The target is a DUF2442 domain-containing protein from Pseudomonadota.

Target sequence: MREVVHVRRFEKLGAYRLKLQFTDGLAGEWDFSTLASDPRPVTAPFRDPAYFDKVFLDFGALTWPNGFDWSPEALHADMAAAGVLKFETAAA

Starting nanobody (VHH) binder, numbered sequentially along the chain: QLQLVESGGGLVQAGGSLRLSCTASGSIYIAGWFRQGPGKEREFVAVIKWSSGTAYYVDSVKGRFTISRDNAKNTLYLQMNSLKSEDTAVYYCAALSADDLDLVYWGKGTRVTVSS

The two are predicted to dock like this:
């Protein structure tokens, strides 16, 4: 059976920043501001921070109205590599 | 209630190896290692999903450290190779219990000192 990590929920922190909680219990903050300077046509709307704020979850993936999405597995891997993941739940 | 007991820390020369162990008293959903160096905040090192064995690492240890688990012994491991002075820290085992995913359990830590 496939065991795939998803974004369970997020909180907007402003200015391209999100607090993310994954289905595996790990959480962290991530700065998506590189989207604002990404040269791809599909990312052009991100030059406006108000467009970034239209983010929603679609089947556990961060998704925007034009269909751009961010793989939750890739996001989790990038956050792990950067060392920003932590357990958010209360300590016993 | 999940109890976690770390062992295996010590003094080792740069370039050397050390294996940390963490024995758990109950069911684990995900477990991992975090470390706190002198004057630093506790930071992520590696985690492993207990059922699948899928692991994630911080870039600074990738290729040098290997996280693993032994289901029969209910024990988490961290094999640390090619150790560097920046790896000096107190290493903590942490886990979410399979019986209660709302609570994180932490060990008391084991000290690793890497000398040049």
């Amino acid at each position: 059976m496939r065991e795939v990590v998803h974004v369970r929920r997020f909180e907007k922190l402003g200015a391209y920043r999100l607090k993310l909680q994954f289905t595996d219990g790990l959480a962290g903050e991530w700065d998506f501001s590189t989207l604002a300077s990404d040269p791809r046509p599909v990312t052009a709307p991100f030059r406006d921070p108000a467009y970034f704020d239209k983010v929603f979850l679609d089947f556990g993936a961060l998704t925007w109205p034009n269909g751009f999405d961010w793989s939750p597995e890739a996001l989790h891997a990038d956050m792990a590599a950067a060392g920003v993941l932590k357990f958010e739940t209360a300590a016993a | 209630q999940l109890q976690l007991v770390e062992s295996g820390g010590g003094l080792v020369q740069a370039g050397g190896s050390l294996r940390l162990s963490c024995t758990a008293s109950g069911s684990i959903y995900i477990a991992g290692w975090f470390r706190q160096g002198p004057g630093k905040e506790r930071e992520f090192v590696a985690v492993i999903k207990w059922s699948s064995g899928t692991a994630y690492y911080v870039d600074s240890v990738k290729g040098r450290f290997t996280i693993s688990r032994d289901n029969a012994k209910n024990t988490l491991y961290l094999q640390m190779n090619s150790l560097k002075s920046e790896d000096t820290a107190v290493y903590y085992c942490a886990a979410l219990s399979a019986d209660d995913l709302d609570l994180v359990y932490w060990g008391k830590g084991t000290r690793v000192t890497v000398s040049s």

All structures and binding outcomes here are computed predictions, and none has been measured experimentally.

## Variant 1: Y29H, I30K, L103I

Together, Y29H, I30K and L103I greatly weaken predicted binding. In the parent sequence, binder Tyr29 and Ile30 lie against target Asp24, Ile30 also meets target Phe87, and Leu103 rests on target Ala90. The variant has no reliable pose. A charged lysine beside the Phe87 ring is a plausible liability, but its effect is not isolated.

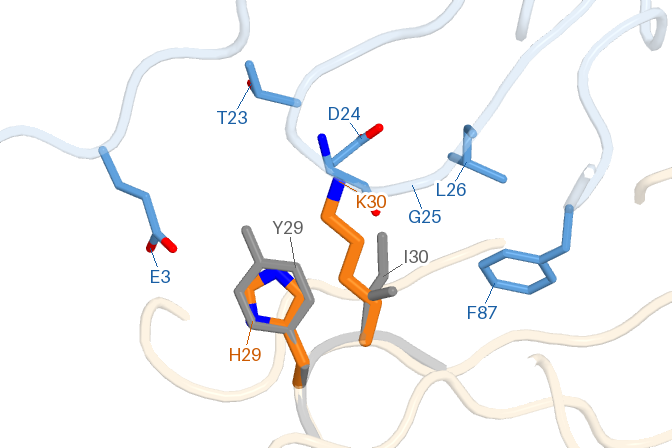
I30K and Y29H overlaid on the parent pose near target Asp24 and Phe87, with old side chains gray, new ones orange and target residues blue. These views use one predicted model apiece and draw its polar contacts as dashes; the text goes by what most predictions agree on, which may be fewer bonds.

## Variant 2: I30H, K49R, L103F

With I30H, K49R and L103F, the binder is predicted to rank far below the parent sequence. The original residues touch target Asp24, Phe87 and Ala90, and their replacements cannot be placed with confidence. Arginine keeps the charge at binder position 49, while histidine makes position 30 more polar, which may suit Phe87 poorly.

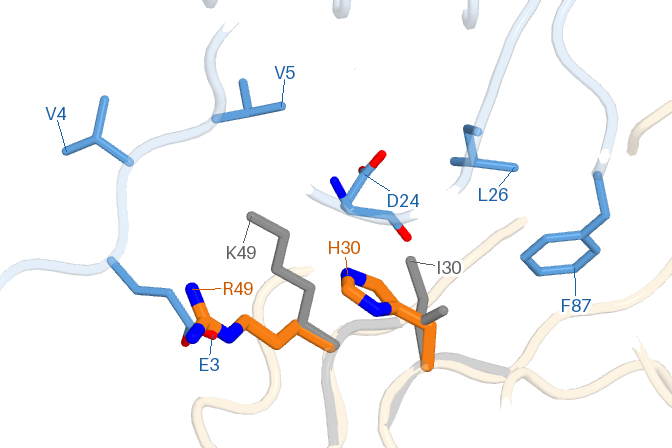
I30H and K49R overlaid on the parent pose near target Glu3, Asp24 and Phe87.

## Variant 3: Y29F, S52G, L103D

The Y29F, S52G, L103D variant performs about on par with the parent sequence in the prediction and is not carried forward. Binder Phe29 still meets target Asp24, suggesting that the tyrosine hydroxyl is dispensable. Position 52 has no stable contact either way, and Asp103 trades packing against target Ala90 for a graze of Thr89. Binder Lys49 loses target Asp24, and Val104 loses its backbone hydrogen bonds to target Ala90 and Ala92, at no evident net cost.

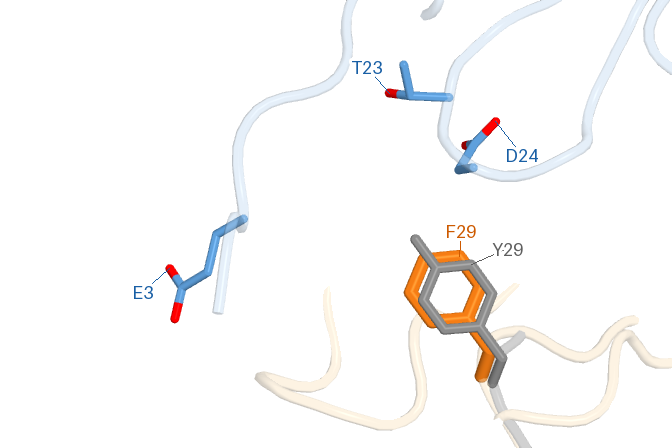
Y29F beside target Glu3, Thr23 and Asp24.

## Variant 4: S51N, A94S, L96V

The S51N, A94S, L96V variant's predicted affinity falls sharply. In the parent, binder Ser51 hydrogen-bonds to target Glu3, while Ala94 and Leu96 contact target Phe87. No dependable pose emerges for the variant. A polar serine and a shorter valine may erode the nonpolar surface around that ring.

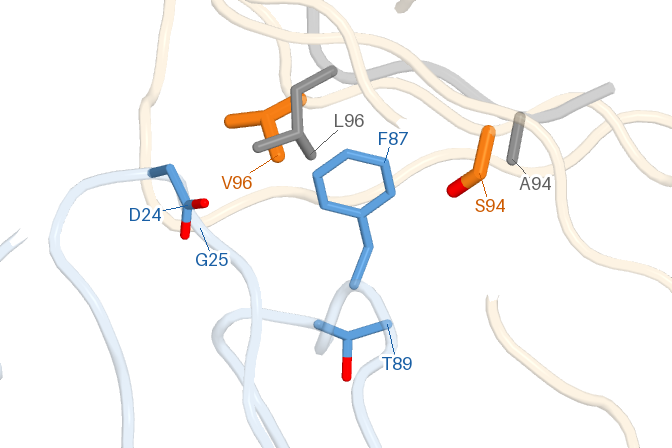
L96V and A94S near target Gly25 and Phe87.

## Variant 5: Y29A, S51G, D102T

Per the model, Y29A, S51G and D102T probably impair recognition severely. The trimmed binder positions 29 and 51 lose target Asp24 and Glu3, respectively, while Thr102 only brushes target Thr89 and Ala90, as the aspartate does. Binder Leu103 also loses its packing, and Val104 its backbone hydrogen bonds. A new salt bridge from binder Lys49 to target Asp24 apparently cannot compensate.

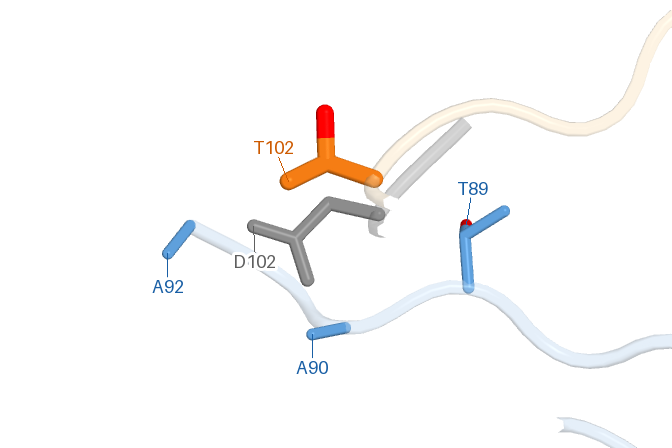
D102T beside target Thr89, Ala90 and Ala92.

## Variant 6: S52T, Y56T, V104W

Note on S52T, Y56T and V104W: predicted affinity is much weaker. In the parent, binder Tyr56 meets target His76, and Val104 lies against target Phe87 and Thr89. The variant's placement is uncertain. Threonine may be too short to replace the tyrosine, and tryptophan may crowd the target's C-terminal stretch.

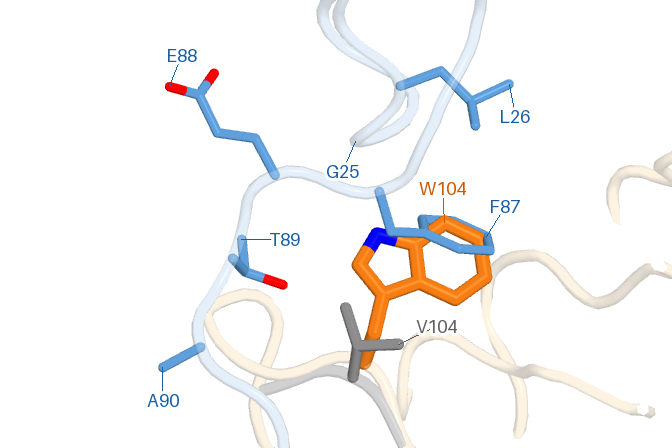
V104W overlaid on the parent pose near target Phe87, Glu88 and Thr89.

## Variant 7: K49A, L96V, L103Q

K49A, L96V and L103Q markedly weaken modelled binding. The parent residues contact target Asp24, Phe87 and Ala90, respectively, and no trustworthy complex is obtained without them. Shortening two side chains and making another polar could thin the packing at several sites at once.

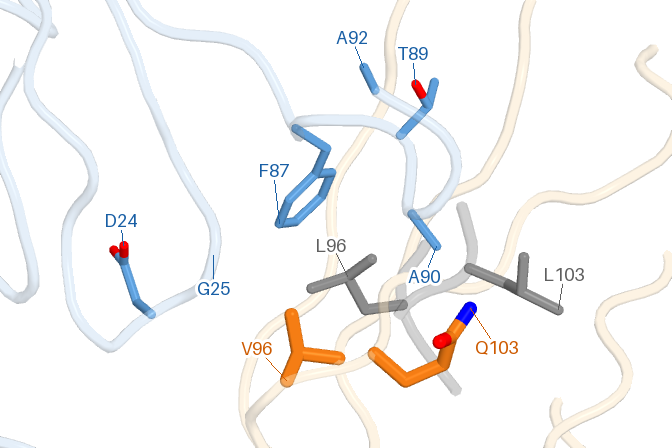
L96V and L103Q near target Phe87, Thr89 and Ala90.

## Variant 8: L103Y, V104I, Y105F

With L103Y, V104I and Y105F, the binder is expected to rank far below the parent sequence. This binder segment originally follows target Phe87, Thr89, Ala90 and Ala92, partly through backbone hydrogen bonds. Two of the substitutions are conservative, yet the pose becomes unreliable, and the contacts do not explain so large a loss.

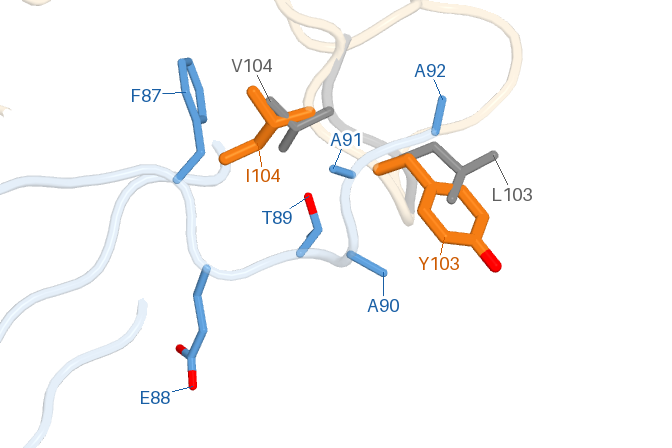
V104I and L103Y overlaid on the parent pose along target Phe87 to Ala92.

## Variant 9: I30W, A94M, Y105I

The I30W, A94M, Y105I variant performs far worse than the parent sequence in the prediction. Binder Ile30 and Ala94 both touch target Phe87 in the parent, and Tyr105 touches target Ala92. The variant finds no convincing pose. Enlarging two neighbours of the same ring may leave it too little room.

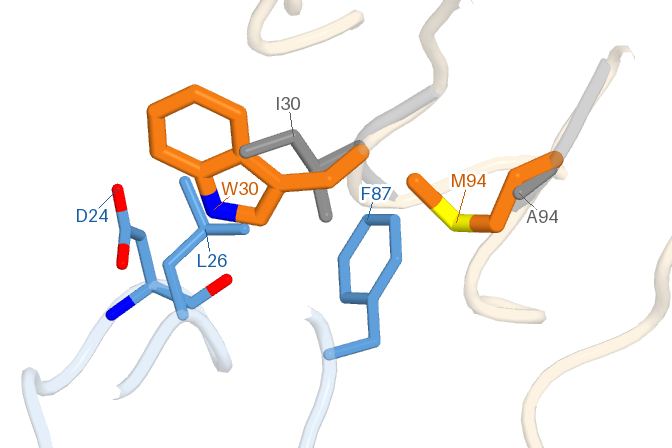
I30W and A94M overlaid on the parent pose near target Asp24, Leu26 and Phe87.

## Variant 10: Y29D

The Y29D variant's computed affinity drops steeply. Binder Tyr29 rests against target Asp24, whereas aspartate here leaves the complex poorly defined. The substitution removes a ring and would bring two negative charges together. Given the tolerance of phenylalanine in variant 3, an aromatic side chain seems to suit this position.

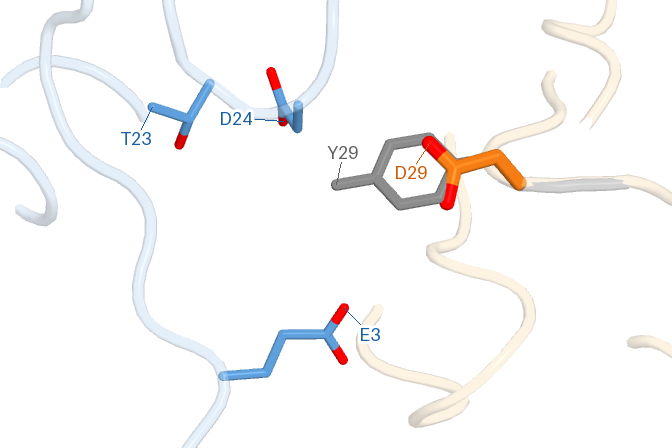
Y29D overlaid on the parent pose near target Glu3, Thr23 and Asp24.

## Variant 11: D102L

Per the model, D102L probably impairs recognition to a large degree. Binder Asp102 only skims target Thr89 and Ala90, yet the leucine variant cannot be positioned reliably. Those light contacts do not account for the result, although a change in loop shape is possible.

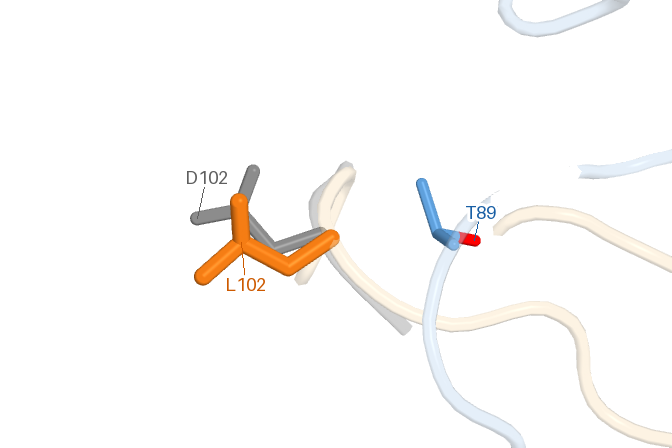
D102L overlaid on the parent pose near target Thr89.

## Variant 12: L96F, D102M, L103H

Note on L96F, D102M and L103H: expected affinity is far lower. In the parent, binder Leu96 meets target Phe87, Leu103 meets target Ala90, and Asp102 is peripheral. No credible pose remains. Phenylalanine may crowd Phe87, but variant 11 shows that replacing Asp102 can be costly by itself.

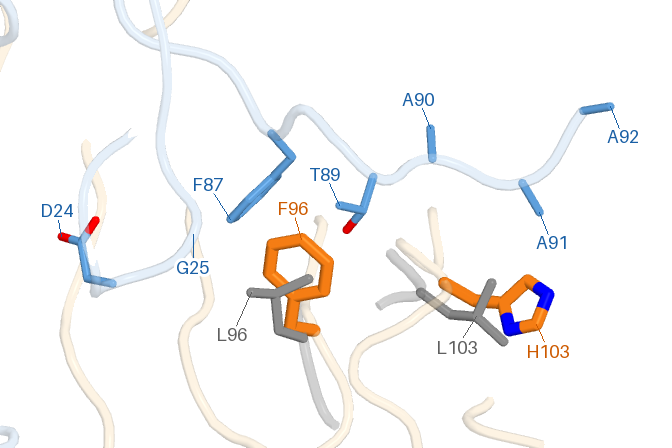
L96F and L103H near target Phe87, Thr89 and Ala90.

## Variant 13: K49Y

K49Y strengthens predicted binding to the target. Binder Lys49 simply lies against target Asp24, whereas Tyr49 contacts both Glu3 and Asp24 and hydrogen-bonds to Asp24. A broad ring tipped with a hydroxyl appears to fit this acidic patch better than a flexible positive side chain. Elsewhere, binder Tyr56 gains target Ala77, and Leu103 loses target Ala90. This variant becomes the parent sequence.

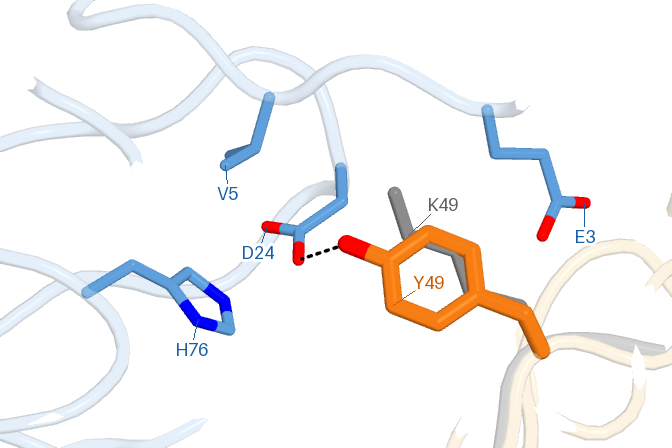
K49Y among target Glu3, Val5, Asp24 and His76.

## Variant 14: D102W

With D102W, the binder is predicted to rank far below the new parent sequence. Binder Asp102 makes only glancing contact with target Arg8 and Ala90, while Trp102 settles against both. The pose also shifts, so the added local packing may come at the expense of the wider fit.

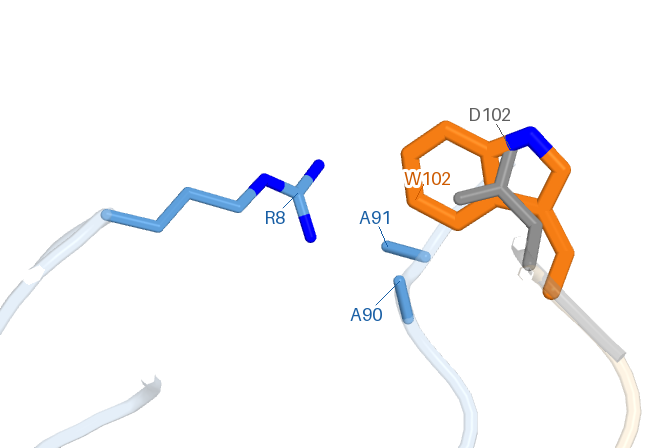
D102W beside target Arg8, Ala90 and Ala91.

## Variant 15: T54V, L101R, D102W

The T54V, L101R, D102W variant performs better than the parent sequence in the prediction. Binder Val54 reaches target Met1, Arg2 and Glu3, where threonine has no stable contact. Trp102 lies against target Arg8, and position 101 stays unengaged. Binder Tyr49 adds a hydrogen bond to target His76, Tyr56 gains target Arg2, and Ile30 moves from target Asp24 to Leu26.

Since D102W alone is unfavorable, the gain depends on one or both accompanying substitutions, possibly through the new packing at the target's N-terminus. All three are carried forward.

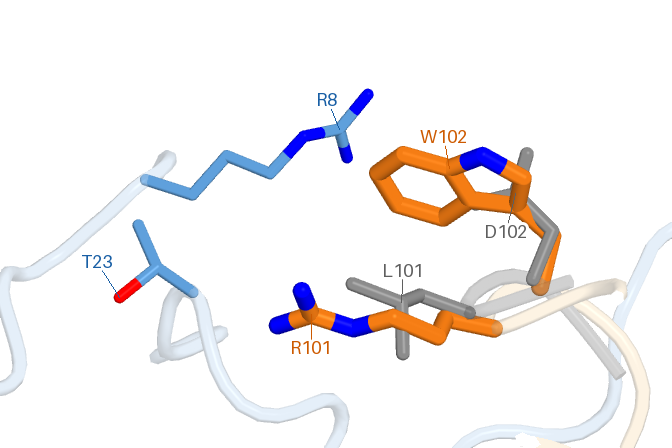
D102W and L101R near target Arg8 and Thr23.

## Variant 16: I30V, A55T, V104P

The I30V, A55T, V104P variant's predicted affinity increases. Binder Val30 keeps target Phe87 but gives up Leu26, and position 55 makes no lasting contact either way. Pro104 spans target Phe87, Glu88 and Thr89, whereas valine in this parent meets only Phe87. Binder Val47 gains target Phe87, Leu96 gains target Gly25, and Arg101 hydrogen-bonds to the backbone of target Thr23.

Proline may hold the binder loop in a suitable shape, though its contribution is not isolated. All three substitutions enter the parent sequence.

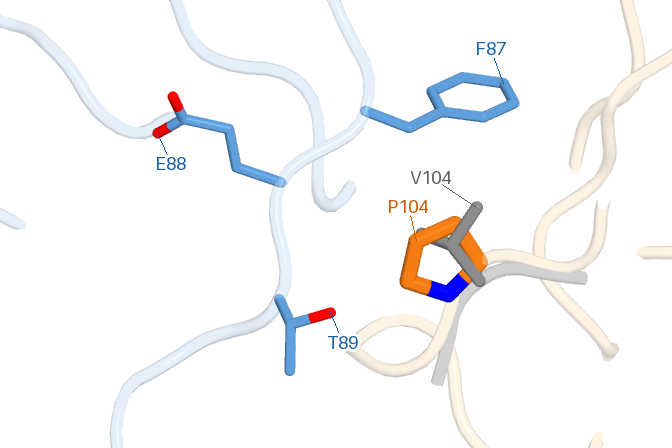
V104P beside target Phe87, Glu88 and Thr89.

## Variant 17: V30L, V54L, Y56A

Per the model, V30L, V54L and Y56A probably impair recognition greatly. Both leucines preserve the earlier contacts, and Leu30 adds target Leu26. Binder Tyr56, however, spans target Arg2, Glu3, His76, Ala77 and Ala80 and hydrogen-bonds to the Glu3 backbone, while alanine scarcely reaches Ala80. Losing this bridge is the likeliest cause, although binder Arg101 and Trp102 also lose some packing.

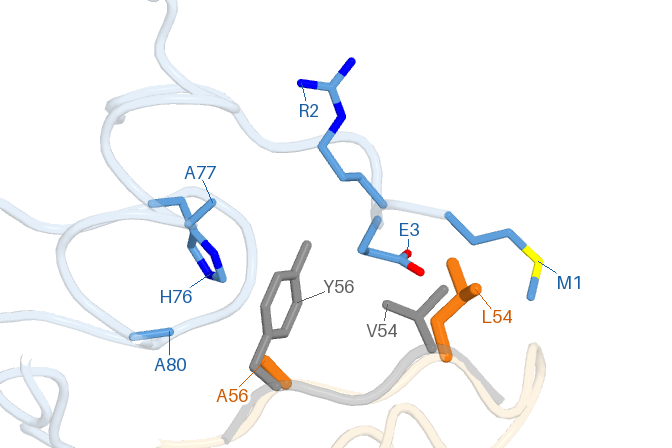
Y56A and V54L near target Met1, Arg2, Glu3, His76 and Ala80.

## Variant 18: V30F, Y49R, Y56F

Note on V30F, Y49R and Y56F: modelled affinity is much reduced. Binder Phe30 adds target Asp24 and Gly25 to its Phe87 contact. Arg49 exchanges the tyrosine's hydrogen bonds for one to the backbone of target Thr23. Phe56 loses the hydrogen bond to target Glu3 and leaves the target helix for Val5 and Asp24. The whole pose moves, perhaps because of extra bulk at position 30, the missing hydroxyls, or both.

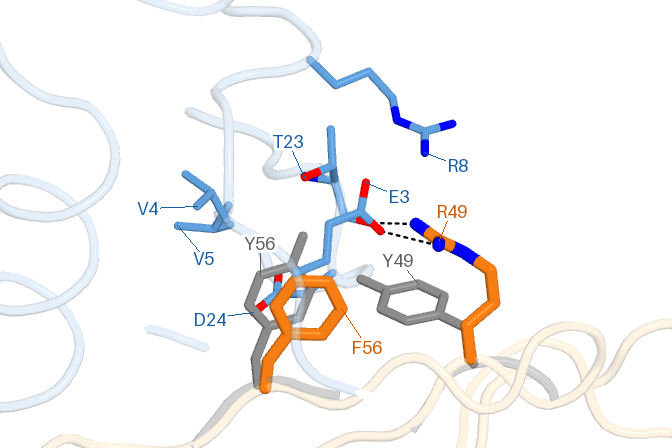
Y56F and Y49R near target Glu3, Val5, Thr23 and Asp24, with the parent binder overlaid on the new pose.

## Variant 19: Y49N

Y49N greatly weakens predicted binding. Binder Tyr49 touches target Glu3 and hydrogen-bonds to Asp24 and His76, while Asn49 holds no stable contact. Asparagine can form hydrogen bonds but probably lacks the reach. Binder Ser52 and Tyr56 also lose their hydrogen bonds to target Glu3, and Val54 loses target Met1, suggesting that Tyr49 helps seat its neighbours.

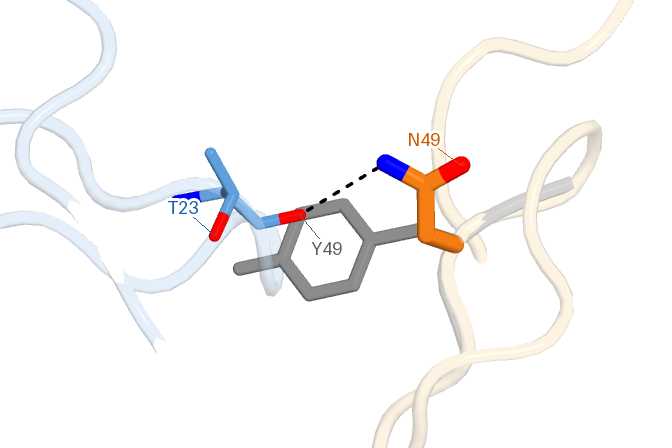
Y49N near target Thr23, with the parent binder overlaid on the new pose.

## Final sequence

The best design is variant 16, carrying I30V, K49Y, T54V, A55T, L101R, D102W and V104P. It is predicted to bind far better than the starting nanobody, with a confidently modelled interface.

Final binder sequence: QLQLVESGGGLVQAGGSLRLSCTASGSIYVAGWFRQGPGKEREFVAVIYWSSGVTYYVDSVKGRFTISRDNAKNTLYLQMNSLKSEDTAVYYCAALSADDRWLPYWGKGTRVTVSS

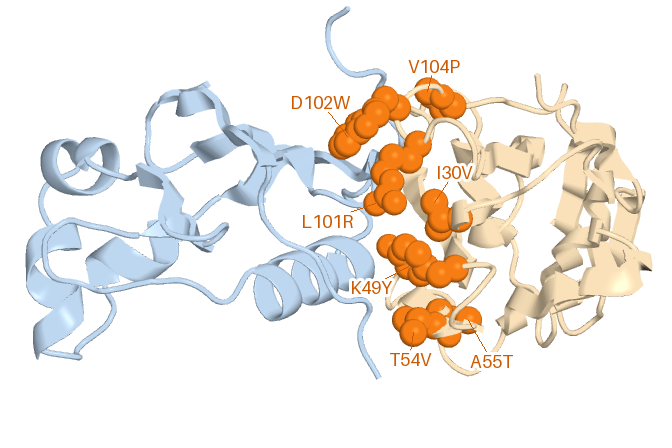
The final complex, with the target pale blue, the binder pale orange and side chains that differ from the start as orange spheres.

## What the target wants from a binder

The predictions favor a nonpolar surround for target Phe87, supplied by binder Val30, Phe34, Val47, Ala94, Leu96 and Pro104. Modest aliphatic side chains appear best at positions 30 and 94, with leucine at 96. Variants with polar or much larger residues here fare poorly, though always alongside other substitutions.

They also favor tyrosine at binder positions 49 and 56, where ring and hydroxyl link the target's N-terminal region to its helix at His76. The evidence is clearest at position 49, where tyrosine also bonds to target Asp24 and outperforms lysine and asparagine in single substitutions. An aromatic residue at 29 covers Asp24, and Val54 covers the target's N-terminus. Binder Phe44, Val58 and Asp59 contact the target between Ala80 and Leu85, but alternatives are untested.

The predictions argue against aspartate at binder position 29, short side chains at 49 or 56, and leucine or tryptophan introduced alone at 102. Tryptophan there is accepted only in the company of T54V and L101R, so added local contact needs to be judged by the fit of the whole interface.